The target was a PTS EIIA type-1 domain-containing protein from Bacillota.

Target sequence: MFKFFRRNKSRDILAPMMGKIINIENVPDEVFSQKMVGDGIAIEPTDGIAVAPCDGKIIQIFPTNHAIGIETEEGLQILIHIGIDTVELKGEGFKSYVNKGDYVKAGDKLLEVDLEYLKKNGKSIISPIVITNMELVDSLNKMKGYVKAFSDSIMKINLKAK

Starting minibinder sequence: MTKLEKEIIEALEEIVKEEELPFGSKHAILMIKDMAFPLVDFEKYTKEEAVEKIIEIIEKLEEISPDFEKALDLLYKLREKIKQ

Predicted starting complex, target first:
């Protein structure tokens, strides 16, 4: 489509995991809590299924399957990072269902994580979901409370006019 | 994070901001932190030595996967900035 029907389009970002929304400032990792790589929220999950929060292309899967990057058609980039310091588990407890370059629809299964394994190994399960290119964002509205994966929104984004 | 780890992350973020680098550069910062920092004993190194060690690790990873290209570019820029 070559025409814009609306200039400051609102975009819903859906919950990739079921659980409680945590303010990004309360994530136990300064890179996330000080918004050094972007703004967003975190989820303290109640199960280990992670689904696509939006339609997009998988632009990055970390080698240990603990983090995944998705780019929307507008170029918005979203990072899902499962737990904190979970790279130290070297992929143990994680399973990927997608590859870099795959196109996904909201709700498609991306990753599974064994939350009990993370806890037993002393890892926080608090999982940041951040927009890493905030320069595209006019405004960001963050949700609160408990969310169900796919069914509930975690953020609403108004994109800047091009 | 140790003081040195935080300094390196902050310096990388400053480079991305100052040079107005393209989309994905902040993903590269996180890749550097996640994939290299656990393998470096930051208590034993100066900032320059730690950055050289990080570069060695990321260069090895880039040989296996091209996804580290942006991370390596950022690290080369940081190394150059430290020399000034």
């Amino acid at each position: 489509m070559f025409k814009f029907f609306r200039r400051n389009k609102s975009r819903d970002i859906l919950a990739p995991m079921m659980g409680k929304i945590i303010n990004i400032e309360n994530v136990p990792d300064e890179v996330f809590s000080q918004k050094m790589v972007g703004d967003g929220i975190a989820i303290e999950p109640t199960d280990g299924i992670a689904v696509a929060p939006c339609d997009g292309k998988i632009i990055q899967i970390f080698p240990t399957n603990h983090a995944i990057g998705i780019e929307t058609e507008e170029g918005l980039q979203i990072l899902i990072h499962i737990g904190i310091d979970t790279v130290e588990l070297k992929g143990e407890g994680f399973k990927s269902y997608v590859n870099k370059g795959d196109y996904v629809k909201a709700g498609d299964k991306l990753l599974e994580v064994d939350l009990e394994y993370l806890k037993k190994n002393g890892k926080s399960i608090i999982s940041p979901i951040v927009i890493t290119n905030m320069e595209l964002v006019d405004s960001l509205n963050k949700m609160k409370g408990y969310v169900k994966a796919f069914s509930d929104s975690i953020m609403k984004i108004n994109l800047k006019a091009k | 994070m140790t003081k040195l780890e935080k300094e390196i992350i902050e310096a990388l973020e400053e480079i991305v901001k100052e040079e107005e680098l393209p989309f994905g550069s902040k993903h590269a910062i996180l890749m550097i932190k996640d994939m290299a920092f656990p393998l470096v004993d930051f208590e034993k190194y100066t900032k320059e030595e730690a950055v050289e060690k990080i570069i060695e690790i990321i260069e090895k990873l880039e040989e296996i996967s091209p996804d580290f290209e942006k991370a390596l570019d950022l690290l080369y820029k940081l190394r150059e900035k430290i020399k000034q």

All structures and effects on binding described here were computed, not measured.

The first variant carried R79K, in helix 4 of the binder, and by the model it was about as likely to bind as the starting design. Neither arginine nor lysine kept up a contact with the target, so this exchange of positive side chains had little to act on. The starting design remained the parent sequence.

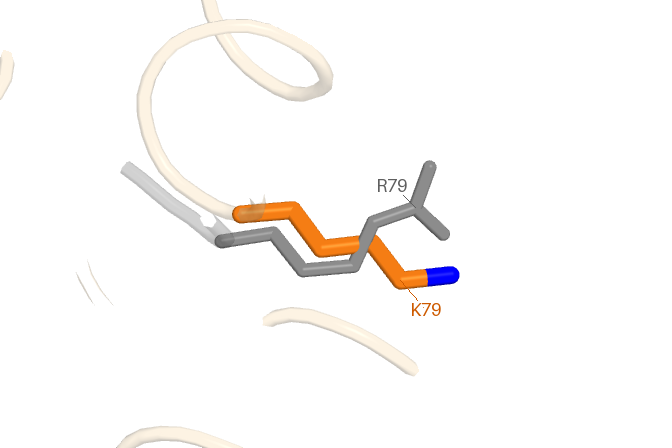
The binder's R79K mutation, with the old side chain in gray and the new one in orange; target residues, blue in the close-ups, are too distant to be drawn here. Throughout, dashed lines are the polar contacts of just the one model drawn; a bond that most other predictions lack is treated as absent in the text.

K6N, in helix 1, made the design less likely to bind and was dropped. The binder's K6 had formed a salt bridge with target E30. Asparagine is shorter and uncharged, so loss of that pairing is a plausible cause, although the variant could not be placed reliably enough to read its contacts.

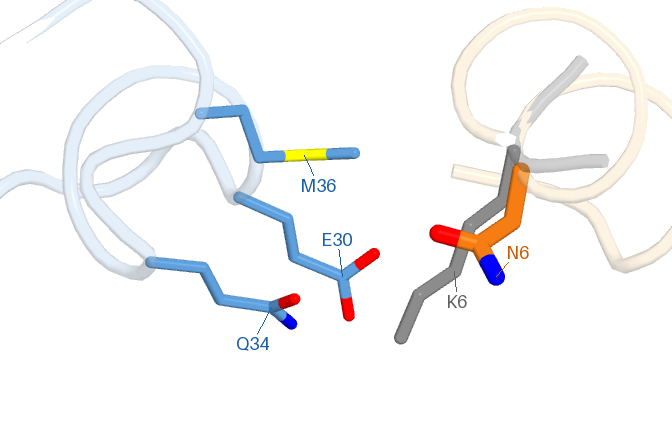
K6N on the binder, shown with target E30, Q34 and M36.

The model also judged binding less likely with D67W, in helix 4. The binder's aspartate had rested against target K100 and paired with its positive charge, which a bulky, neutral tryptophan cannot do. That may explain the decline, but the position of the new ring was uncertain. The parent sequence kept D67.

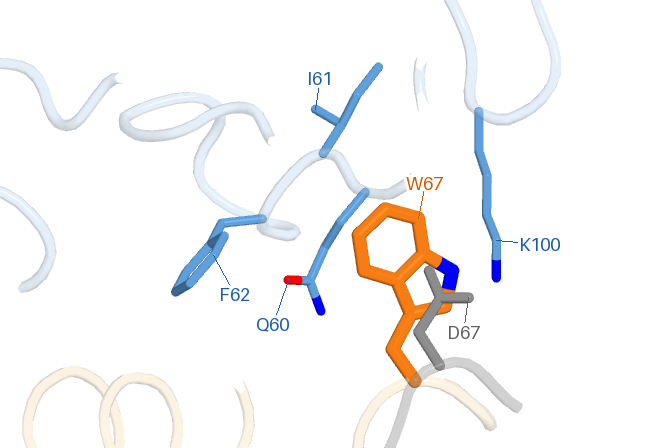
D67W on the binder, with target Q60, I61, F62 and K100.

With M35Y, in helix 2, the design became far more likely to bind, by the model. Methionine had touched target P63 and V87. Tyrosine kept those contacts, reached target F62 and H66, and hydrogen bonded to target T64, including its backbone. The site seems to suit a broad ring with a polar tip.

Elsewhere, binder M1 gained a backbone hydrogen bond to target E30, while binder D34, P38 and D67 lost their packing against target F62, E88 and K100, respectively. This variant became the parent sequence.

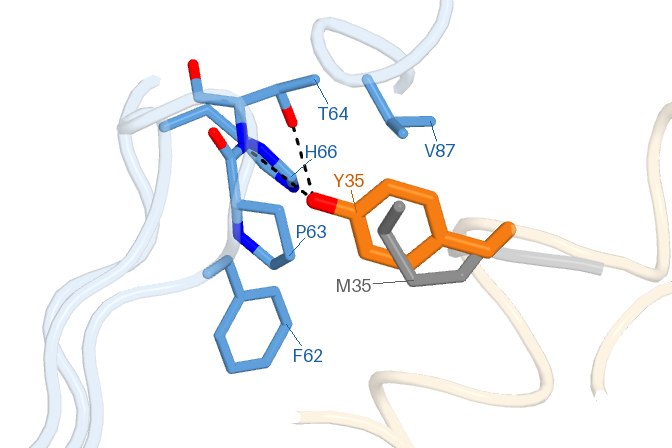
M35Y on the binder, among target F62, P63, T64, H66 and V87.

Combining E13W in helix 1 with H27R in helix 2 lowered the predicted likelihood of binding, and neither mutation was kept. Binder E13 had lain against target M36, which tryptophan only grazed. Binder H27 had contacted target L79 and hydrogen bonded to T132, whereas arginine shifted to target I59 and Q60, with hydrogen bonds to Q60 and Q77.

Binder K26 gained a hydrogen bond to the target's T132 backbone, but binder G24 lost its backbone bond to target Q77, and binder L30 and M31 came away from target H81 and Q60. The longer arginine may have unsettled its neighbours, though the effects of the two mutations could not be separated.

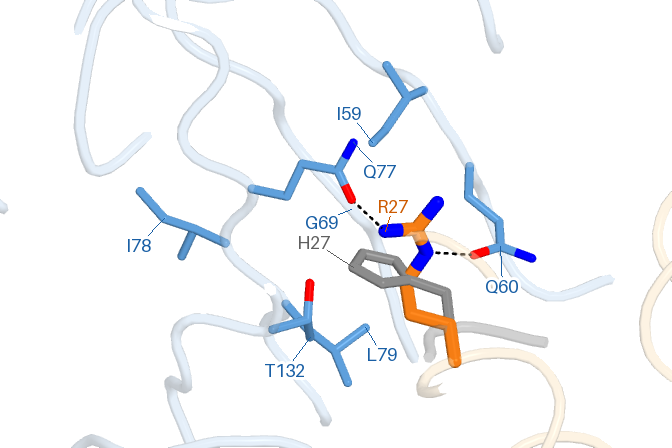
H27R on the binder, with target I59, Q60, G69, Q77, I78, L79 and T132.

Y35H left the binder far less likely to bind in the model. Histidine retained contact with target V87 but lost F62, P63, H66 and the hydrogen bonding to T64. An aromatic ring alone was apparently insufficient, perhaps because imidazole is smaller and cannot put a polar group as far out as tyrosine does. Y35 stayed.

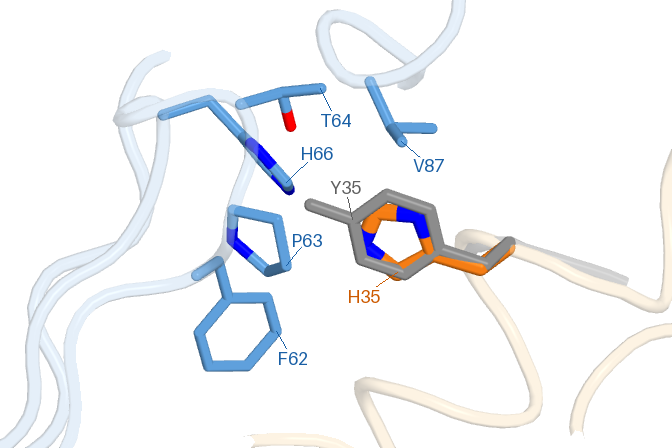
Y35H on the binder, beside target F62, P63, T64, H66 and V87.

The helix 2 mutation K26M made no appreciable difference to the predicted chance of binding and was not adopted. Lysine had leaned on target V37, while methionine only brushed target M36, V37 and T132. Binder K33 also lost its salt bridge to target D85, which suggests that this pairing was dispensable.

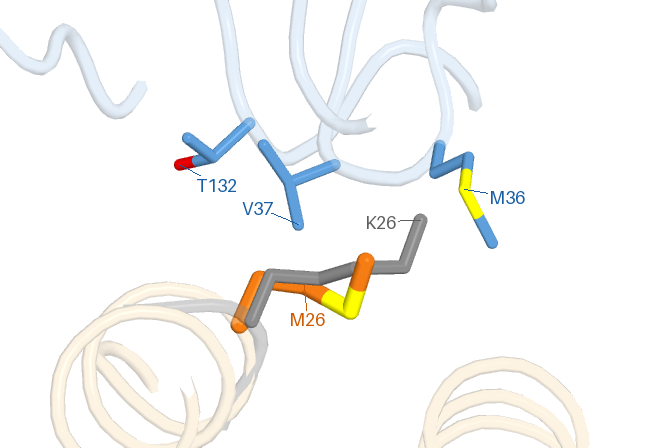
K26M on the binder, with target M36, V37 and T132.

Binding was predicted to be far less likely with Y35S, so the parent sequence was unchanged. The model gave no dependable arrangement for this variant. Serine has a hydroxyl, but it is presumably too short to deliver it to target T64, and it has no ring to cover target F62, P63 and H66.

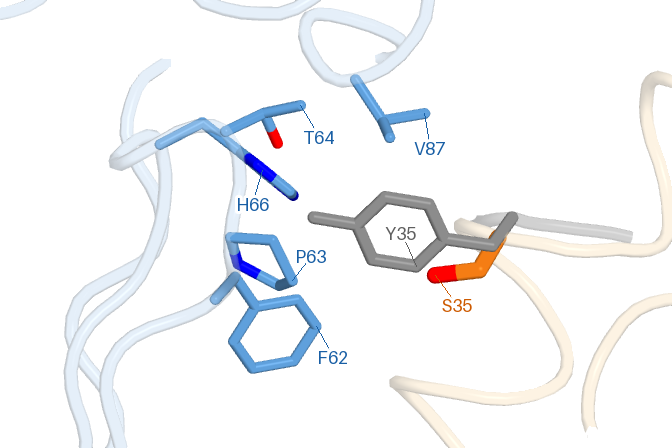
Y35S on the binder, shown with target F62, P63, T64, H66 and V87.

K33R, in helix 2, gave a variant that was more likely to bind, by the model, and it was carried forward. Lysine had formed salt bridges with target D29 and D85 and touched V31. Arginine kept the D29 and V31 contacts but not the one to D85. Its flat guanidinium group may pair more favorably with target D29, but the contacts alone do not explain the gain.

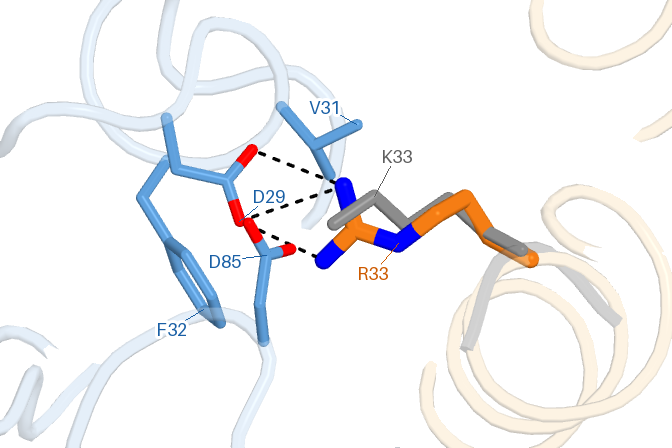
K33R on the binder, with target D29, V31, F32 and D85.

In the loop before helix 2, F23P raised the modelled likelihood of binding and joined the parent sequence. Phenylalanine and proline both lay against target E71, and the only new interaction was a hydrogen bond from binder K26 to the backbone of target T132. Proline restricts the backbone, so it may have helped by steadying the approach to the helix.

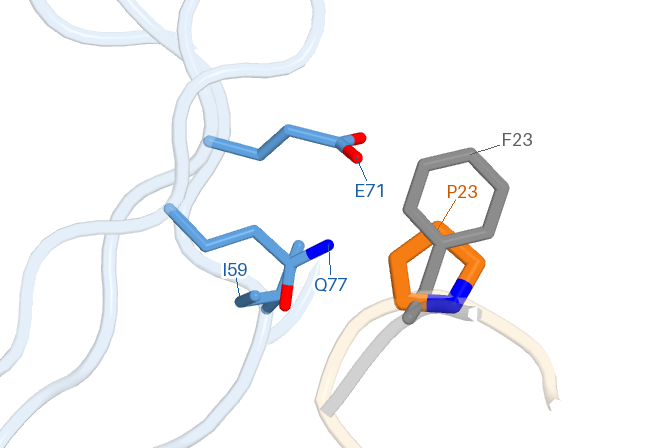
F23P on the binder, near target I59, E71 and Q77.

The Y35T variant was far less likely to bind, according to the model, and was set aside. Threonine made only glancing contact with target V87, giving up tyrosine's other packing and its hydrogen bonding to target T64. Binder D67 also lost contact with target P63. As with serine, a hydroxyl close to the backbone seemed a poor substitute for one at the end of a ring.

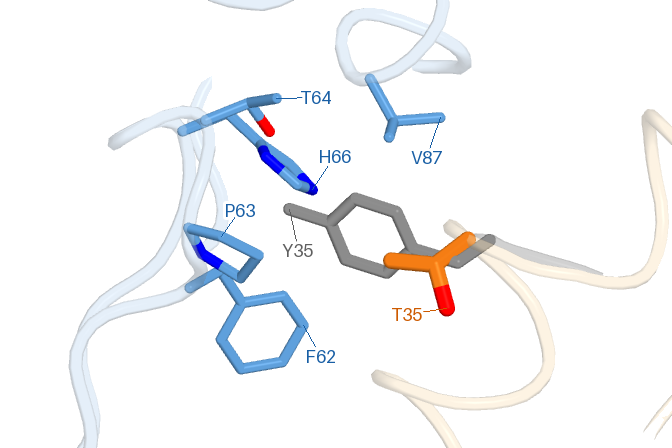
Y35T on the binder, with target F62, P63, T64, H66 and V87.

L30W, in helix 2, sharply reduced the predicted likelihood of binding and was rejected. Leucine had nestled among target F32, F62, L79 and H81. No trustworthy placement emerged for tryptophan, but a reasonable inference is that this largely hydrophobic site lacked room for an indole ring.

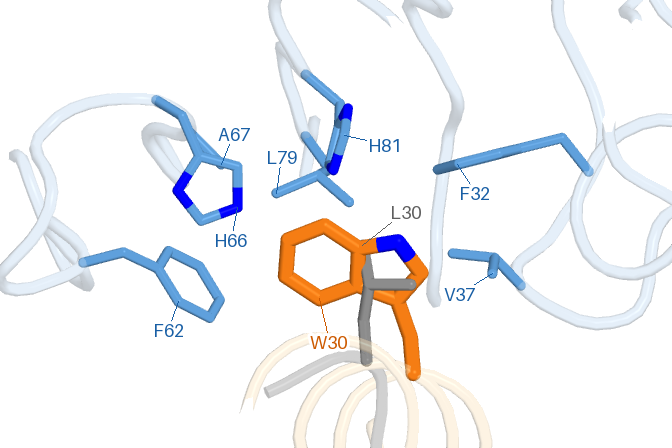
L30W on the binder, among target F32, V37, F62, H66, A67, L79 and H81.

After A28D, also in helix 2, the model found binding about as likely as before. Alanine had scarcely reached target Q60, and aspartate formed a hydrogen bond to it. The cost of taking water away from a carboxylate may have offset the new bond. The parent sequence retained A28.

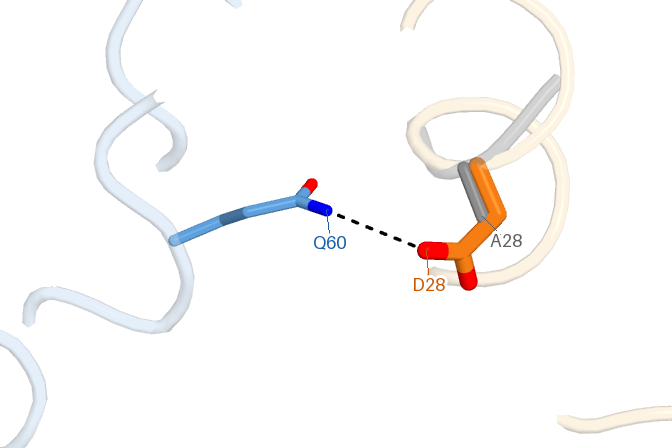
A28D on the binder, next to target Q60.

Together, the helix 2 mutations M31F and R33I made predicted binding far less likely, and both were discarded. Phenylalanine met the same target residues as methionine had, namely Q60, F62 and P63. Isoleucine still touched target V31 but could not replace arginine's salt bridge to target D29. Binder L30 and D67 also lost contact with target H81 and P63, respectively. The missing charge, the stiffer ring or both could have been responsible.

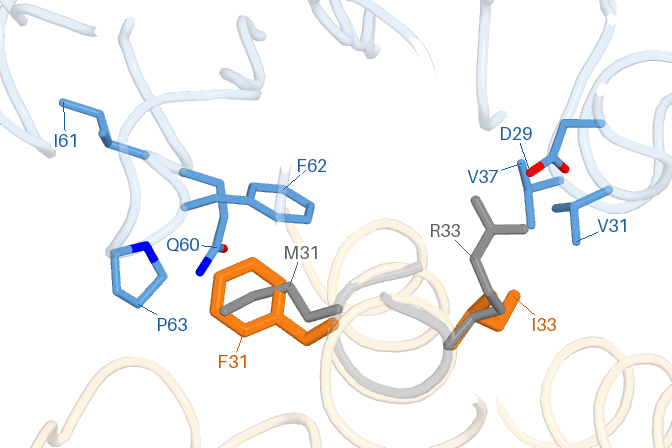
M31F and R33I on the binder, with target D29, V31, V37, Q60, I61, F62 and P63.

Reversing a helix 1 charge with E13R left the computed chance of binding essentially unchanged. Glutamate had only skimmed target M36 and V37, whereas arginine settled against M36 and hydrogen bonded to its backbone. Binder K26 traded its contact with target V37 for a salt bridge to target E135, and binder I29 picked up V37. These rearrangements brought no evident net benefit, and E13 was retained.

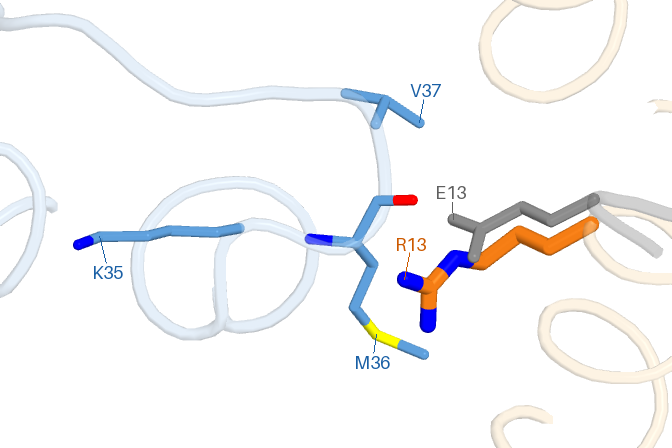
E13R on the binder, alongside target K35, M36 and V37.

A variant pairing K26M with L30V in helix 2 was more likely to bind, by the model, and both mutations were kept. Methionine preserved lysine's packing against target V37 and T132 without its hydrogen bond to the T132 backbone. Valine kept target F62 and L79, gave up F32 and H81, and gained V37, which binder I29 now touched as well.

The binder's nonpolar side chains may therefore have fitted better around target V37. K26M alone had been neutral, but in an earlier parent sequence, and L30V was never tried alone, so the gain can be assigned only to the pair.

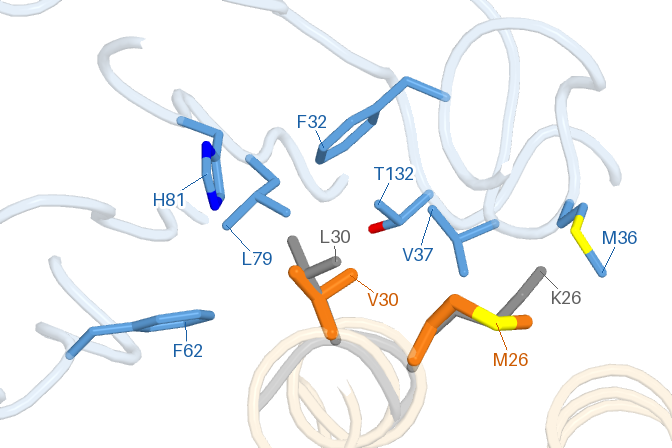
L30V and K26M on the binder, with target F32, M36, V37, F62, L79, H81 and T132.

That variant was the best overall. It carried F23P, K26M, L30V, K33R and M35Y, had a confidently predicted interface, and by the model was far more likely to bind than the starting design.

Final sequence: MTKLEKEIIEALEEIVKEEELPPGSMHAIVMIRDYAFPLVDFEKYTKEEAVEKIIEIIEKLEEISPDFEKALDLLYKLREKIKQ

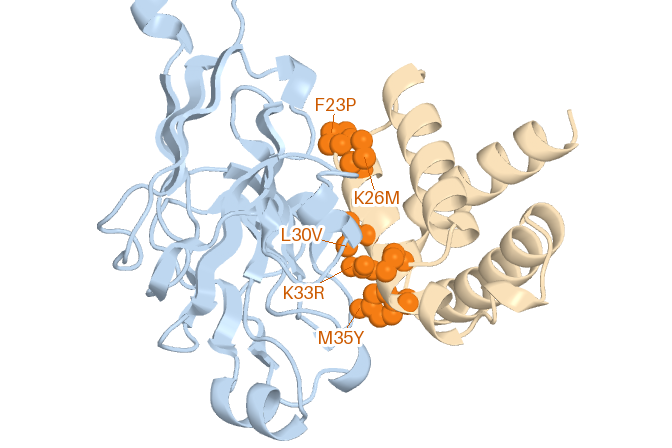
The whole final complex, with the target in pale blue, the binder in pale orange and the side chains that differ from the start as orange spheres.

Against this target, the predictions favored an interface carried by the binder's helix 2. The clearest preference was for tyrosine at binder position 35, covering target F62, P63, H66 and V87 while hydrogen bonding to T64. Binder position 33 did best with arginine facing target D29. A modest aliphatic side chain suited binder position 30, with valine there and methionine at 26 jointly favored around target V37, and proline was preferred at 23 in the preceding loop.

Around these, the best design kept binder H27 hydrogen bonded to target Q60 and T132, binder M31 against target Q60, F62 and P63, and binder D34, never itself varied, hydrogen bonded to target H66 and H81. On the flanking helices, the predictions favored retaining binder K6 opposite target E30, and binder D67, which ended up beside target P63.

The changes to avoid, by the model, were histidine or a small polar residue at binder position 35, tryptophan at 30 or 67, asparagine at 6, and the combinations of E13W with H27R and M31F with R33I. Extra hydrogen bonds from binder positions 13 and 28 were not enough to make predicted binding more likely.